# Shaping a minibinder against a CrpP-related protein

The binder covers a mostly helical surface of a CrpP-related protein from Alcaligenes xylosoxydans xylosoxydans, where nonpolar side chains lie among threonines, arginines and glutamates. All structures and binding outcomes here are computed predictions, not measurements.

Target sequence: MEDAPRYLGYRAAARGQLLESCPFMRPDKLPTRTGENLTEWRKKVEAWEQGWHDCVNERPRVAPLSTVPADKTQGKAASH

Starting minibinder, 68 residues: MSAREAMYRRAAEEIAREVIERFPDLSEEERRILEENPEILILYGIEQGLPVEEAARAVIEAIRAMRQ

Folding the sequences together gives this model.
């Protein structure tokens, strides 16, 4: 299942789509139409937004390693 | 206004418009309050964990109580 809101936002940014293109903001996806409560809807929008920003932040503007997997200092070494 | 705020406000305006259509008993002033402050429905519903219909009913009842 690849429809998780965060992943969709990441893909949208990778395709060059604007933040305002969030599909959960479309009239047919709004909670007035879907019947979901507002908290659930807000979480999906925020997750999509986070994925969108994740993609933009990976673009080669920011120093943190963006492409090559250098397993060092990834912050997950605390298994000890 | 940031793109995030514009996106949120646009959704709030659409939700308010549909609520106004679903509650035909609204006075003109009540409709104007919702149209001018569409975020109230989202903020209240998120804070209370409500479906849209319940949030709308509660907000409308609160507006009516203030008019009495």
């Amino acid at each position: 299942m690849e429809d998780a809101p965060r992943y969709l936002g990441y893909r949208a940014a990778a395709r060059g789509q604007l933040l305002e293109s969030c599909p959960f903001m479309r009239p047919d996806k709004l909670p007035t139409r879907t019947g979901e409560n507002l908290t659930e809807w807000r979480k999906k929008v925020e997750a999509w937004e986070q994925g969108w920003h994740d993609c933009v932040n990976e673009r080669p503007r920011v120093a943190p390693l963006s492409t090559v997997p250098a397993d060092k200092t990834q912050g997950k070494a605390a298994s000890h | 206004m940031s793109a995030r705020e514009a996106m949120y406000r646009r959704a709030a305006e659409e939700i308010a418009r549909e609520v106004i259509e679903r509650f035909p008993d609204l006075s003109e002033e009540e409709r104007r309050i919702l149209e001018e402050n569409p975020e109230i429905l989202i903020l209240y519903g998120i804070e209370q964990g409500l479906p849209v219909e319940e949030a709308a009913r509660a907000v409308i009842e609160a507006i009516r109580a203030m008019r009495q």

Each mutant changes the parent sequence, meaning the best binder so far.

## Around target T32 and L38

Problem: Can E18R+R22H+V52L+A55V be regarded as beneficial for engaging the target?

Solution: No, it is predicted to be detrimental. In the parent, helix 1 residues E18 and R22 hydrogen-bond to target T32, and E18 pairs with target R33. On binder helix 4, V52 rests against target P31, T32 and L38, while A55 grazes that leucine. The mutant cannot be placed reliably, so the responsible change is unclear.

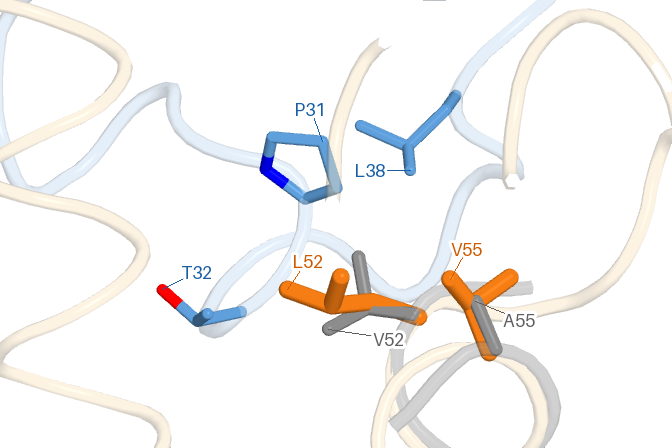
V52L and A55V beside target P31, T32 and L38, with old side chains gray, new ones orange and target residues blue. Only one of the repeated predictions is pictured each time, with dashes for its possible hydrogen bonds; the description keeps to bonds found in a majority of the models.

Problem: What does A11F+E18R+V52L do to affinity?

Solution: It reduces predicted affinity. The binder's small A11, on helix 1, sits against target M25 and W41. Phenylalanine may crowd them, and the new arginine may repel target R33, but no dependable structure supports either idea.

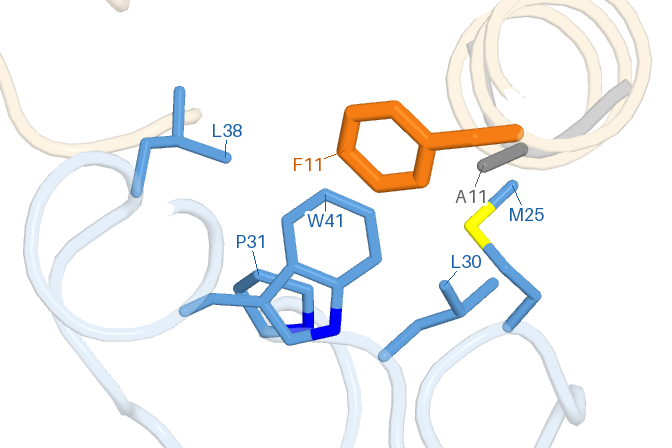
A11F among target M25, L30, P31, L38 and W41.

Problem: Is the I46V mutant worse at binding than the parent sequence?

Solution: No, it is predicted to be better, and I46V is carried forward. Both side chains, on helix 3, touch target L38 and R42, and the backbone hydrogen bond to target T39 persists. The smaller valine may fit more comfortably, though the contacts do not explain the gain.

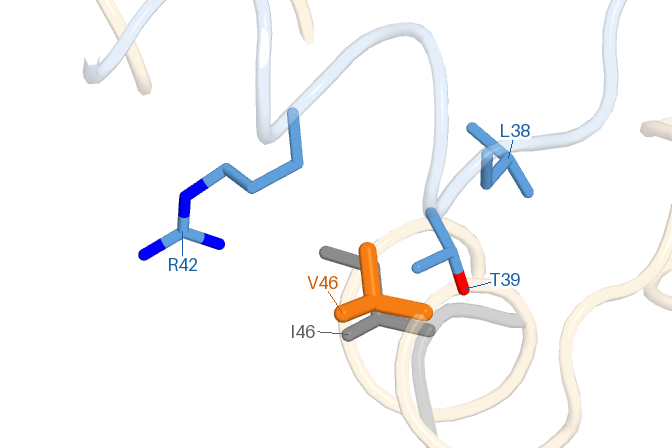
I46V beside target L38, T39 and R42.

Problem: What is the call on V52L: keep, cut or indifferent?

Solution: Cut; modelled binding worsens. Valine nestles against target P31, T32 and L38, whereas leucine yields no trustworthy complex. Tested alone, this change suggests little room for a longer side chain.

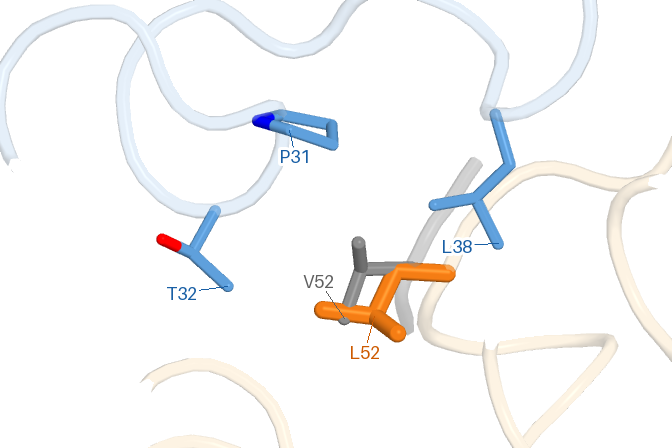
V52L beside target P31, T32 and L38.

Problem: Can E18F+R22F+I42K be considered beneficial?

Solution: No, it is predicted to be severely detrimental. Phenylalanines cannot reproduce the parent's side-chain bonds to target T32 and R33, and lysine puts charge where helix 3 meets target W41. Any of these could matter, and the mutant's placement is unresolved.

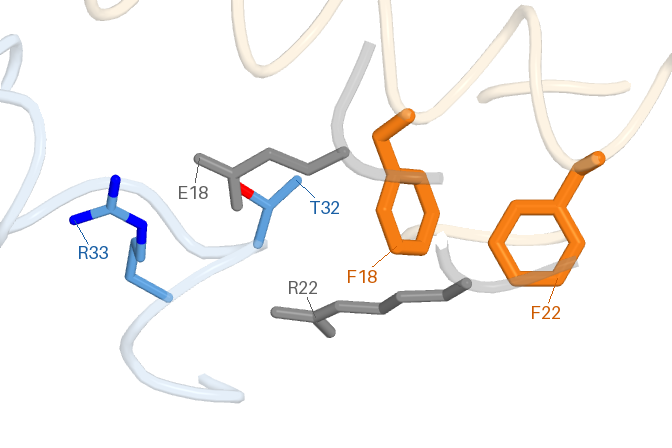
E18F and R22F near target T32 and R33.

Problem: A basic question: what does V46M do to affinity?

Solution: It lowers computed affinity. Valine's contacts with target L38 and R42 give way to an uncertain arrangement. Since valine outperforms both isoleucine and methionine, this position seems to prefer a compact side chain.

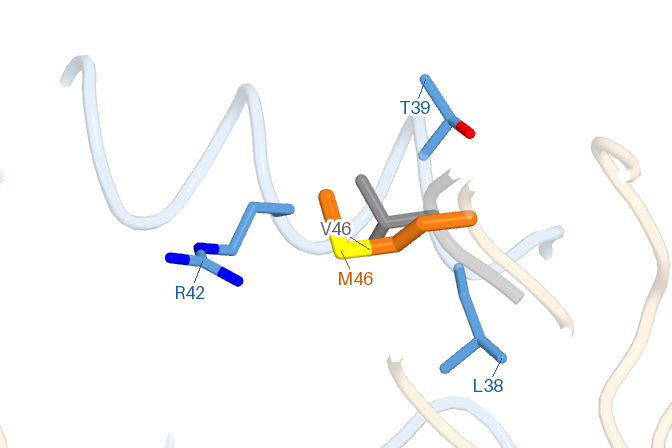
V46M beside target L38, T39 and R42.

## Along binder helix 1

Problem: Does I15F bind worse than the parent sequence?

Solution: Yes, it is predicted to be worse. Isoleucine lies against target P31 and T32. A rigid aromatic ring may fit poorly there, although no reliable model shows where it goes.

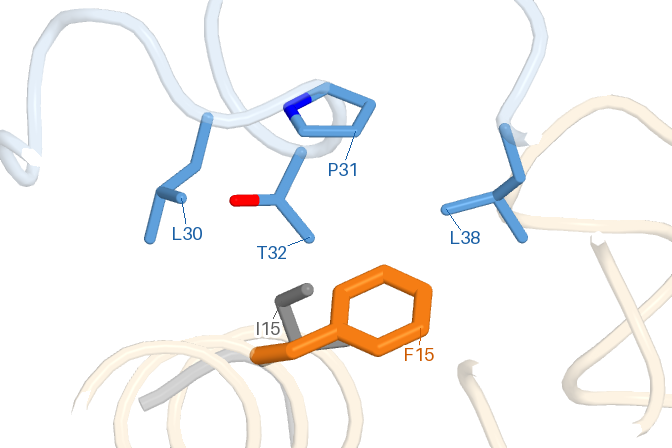
I15F near target L30, P31, T32 and L38.

Problem: Keep, cut or indifferent for Y8Q+E14L+I15H+V52L?

Solution: Cut; predicted binding worsens greatly, with no convincing bound structure. Binder Y8 spans target M25, R42, V45 and E49 and hydrogen-bonds to that glutamate, coverage that glutamine is unlikely to match. The other changes alter contacts around target L30, P31 and T32, and V52L is already unfavorable alone, so Y8Q cannot be singled out.

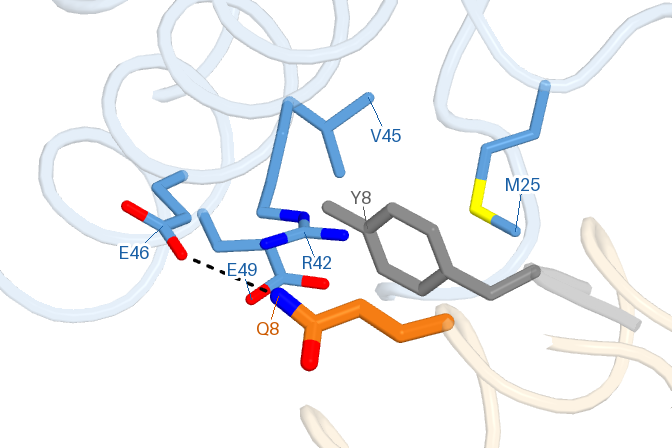
Y8Q among target M25, R42, V45, E46 and E49.

Problem: Can E18N be regarded as beneficial?

Solution: No, it is predicted to be about neutral, and the parent stays. Asparagine still touches and hydrogen-bonds to target T32 but gives up the salt bridge to target R33, which therefore appears dispensable. Elsewhere, binder A3 gains contact with target E20, and binder V52 loses target P31.

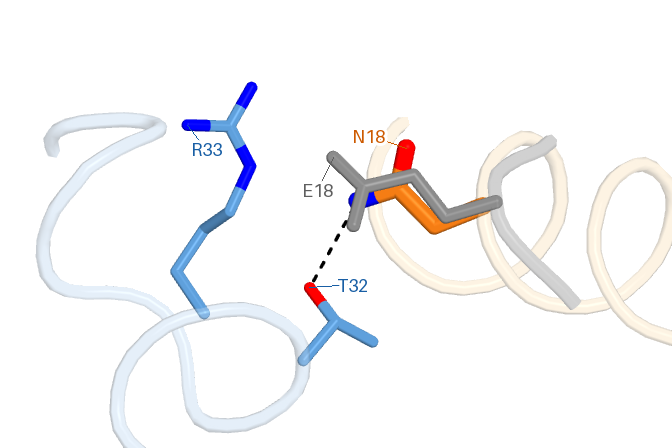
E18N beside target T32 and R33.

## The binder loop and the surface around target W41

Problem: What does P51N do to affinity?

Solution: It raises predicted affinity and joins the parent sequence. This loop proline leans on target N37, whereas asparagine only brushes target G35 through L38. Binder R4 also gains contact with target L19. A more flexible loop may let the binder settle better.

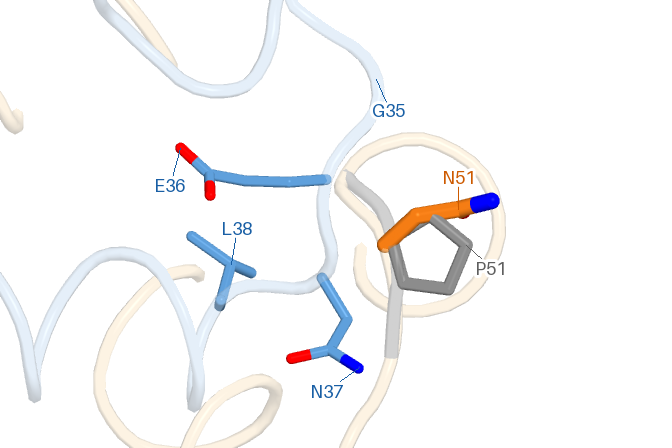
P51N near target G35, E36, N37 and L38.

Problem: Is I42K worse at binding than the parent sequence?

Solution: Yes, far worse in the prediction. Lysine touches target W41 as isoleucine does, but binder Y8 loses its packing against target R42, and binder R4 no longer lies near that arginine. Placing a charge in a nonpolar contact is probably costly, even when the contact survives.

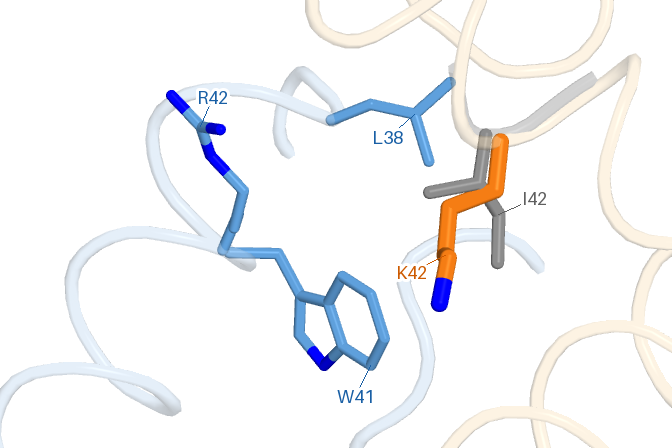
I42K beside target L38, W41 and R42.

Problem: What is the call on I15M+A16V+E21R+A58G?

Solution: Keep all four; modelled binding improves. Methionine retains isoleucine's contacts with target P31 and T32 and also reaches target L30, L38 and W41, perhaps bending into space that phenylalanine cannot use. The other three positions make no lasting target contact, yet I15M is not tested alone and cannot take sole credit. Binder Y8 gains target W41, while binder R4 loses target L19 and binder E18 loses its salt bridge.

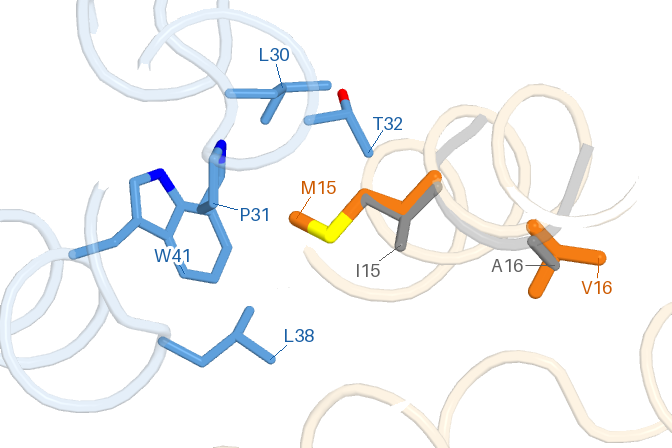
I15M and A16V with target L30, P31, T32, L38 and W41.

## Toward target E20, E46 and E49

Problem: Can R4Y+A11Y+E14F be regarded as beneficial?

Solution: No, it is predicted to be highly detrimental. Binder R4 forms salt bridges with target E46 and E49, which tyrosine cannot do. The other helix 1 changes add rings where binder A11 meets target W41 and binder E14 meets target L30. Lost charge pairing and crowding are both plausible, but the mutant's geometry is uncertain.

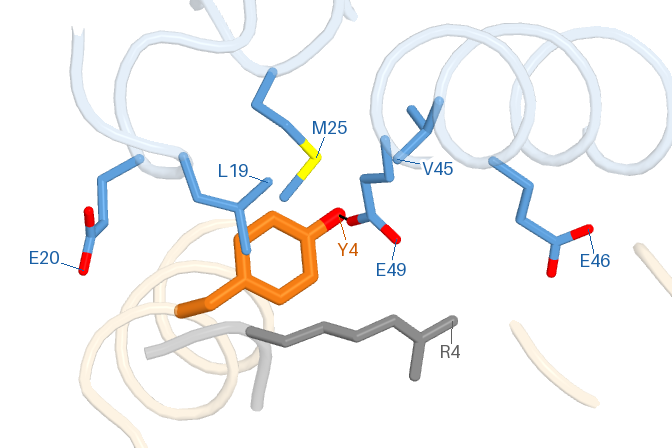
R4Y near target L19, E20, M25, V45, E46 and E49.

Problem: What does A6R+E30D+I40D do to affinity?

Solution: It raises expected affinity, and all three changes are retained. Where alanine has no regular partner, the helix 1 arginine forms a salt bridge with target E20. Binder E18 also pairs with target R33 again. Binder positions 30 and 40, on helices 2 and 3, lack steady target contacts before and after. The added charge pairing is a likely contributor, though it is not isolated.

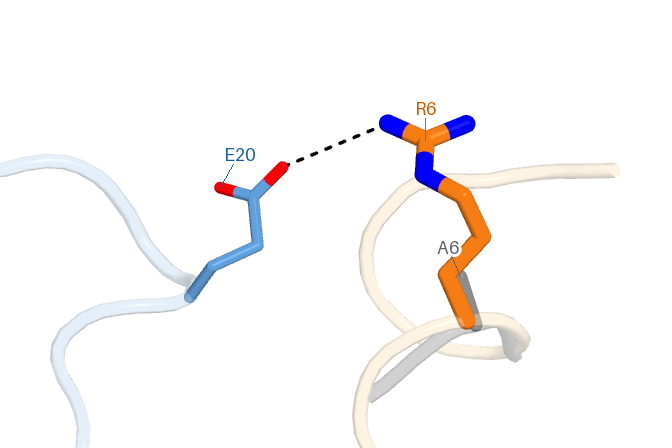
A6R beside target E20.

## Across target L30, L38 and W41

Problem: Is E14N+M15H+V46I+L50F worse at binding than the parent sequence?

Solution: Yes, it is predicted to be much worse, and no clear binding mode emerges. Binder E14 touches target P27 and L30, and the binder loop at L50 bonds backbone to backbone with target L38. Polar histidine may be a poor substitute across methionine's broad, mostly nonpolar contact, and V46I reverses an earlier gain. The individual costs remain unknown.

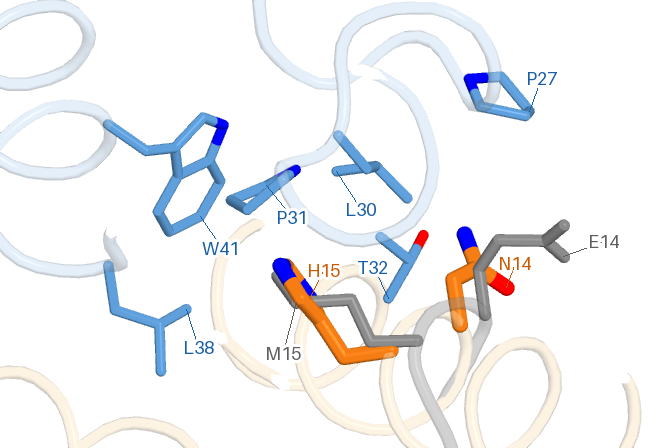
M15H and E14N with target P27, L30, P31, T32, L38 and W41.

Problem: Keep, cut or indifferent for A11R+R22P+G45F+L50M?

Solution: Cut; computed binding worsens sharply. Large side chains replace binder A11, against target M25 and W41, and helix 3 residue G45, which skims target L38 and T39. Proline cannot make arginine's hydrogen bond to the target T32 backbone and may distort helix 1, while L50M alters the loop beside target L38. Without a credible complex, these explanations stay tentative.

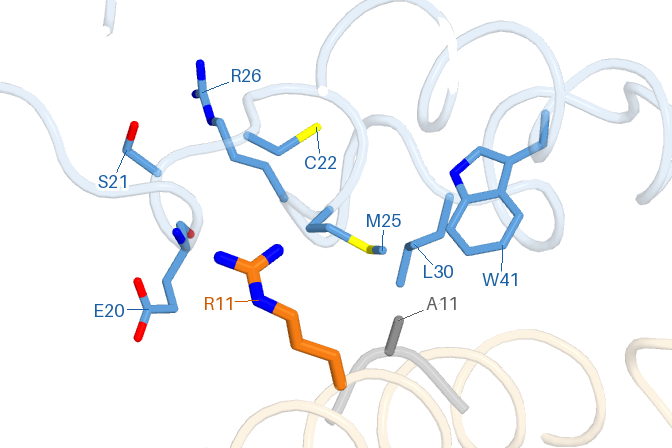
A11R, with the mutant laid onto the parent's pose, near target E20, M25, L30 and W41.

## The whole interface

The best design carries A6R+I15M+A16V+E21R+E30D+I40D+I46V+P51N+A58G. It is predicted to bind far better than the start, with a confidently modelled interface.

Final sequence: MSARERMYRRAAEEMVREVIRRFPDLSEEDRRILEENPEDLILYGVEQGLNVEEAARGVIEAIRAMRQ

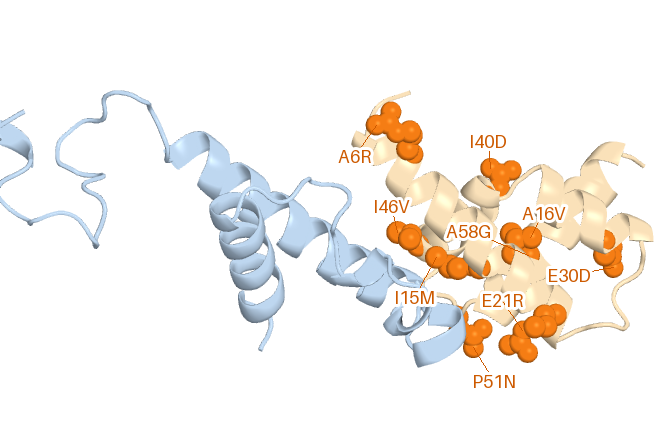
The final complex, with the target pale blue, the binder pale orange and side chains that differ from the start as orange spheres.

The predictions favor a closely fitted nonpolar center: flexible M15 spanning target L30, P31, T32, L38 and W41, hydrophobic I42 against target W41, and compact valines at binder positions 46 and 52 beside target L38. Aromatic Y8 and small A11 on the binder cover target M25 and W41, although support for these two, as for M15, comes from combined changes.

Around that center, the favored binder offers R4 to target E46 and E49, R6 to target E20, and polar side chains at positions 18 and 22 to target T32, with glutamate or asparagine serving at 18. Binder V46 and L50 supply backbone hydrogen bonds to target T39 and L38, and asparagine is preferred to proline at binder position 51.

The predictions argue against lysine at binder position 42, phenylalanine at 15, and larger side chains at 46 or 52. Less directly, they discourage bulk at 11 and histidine at 15.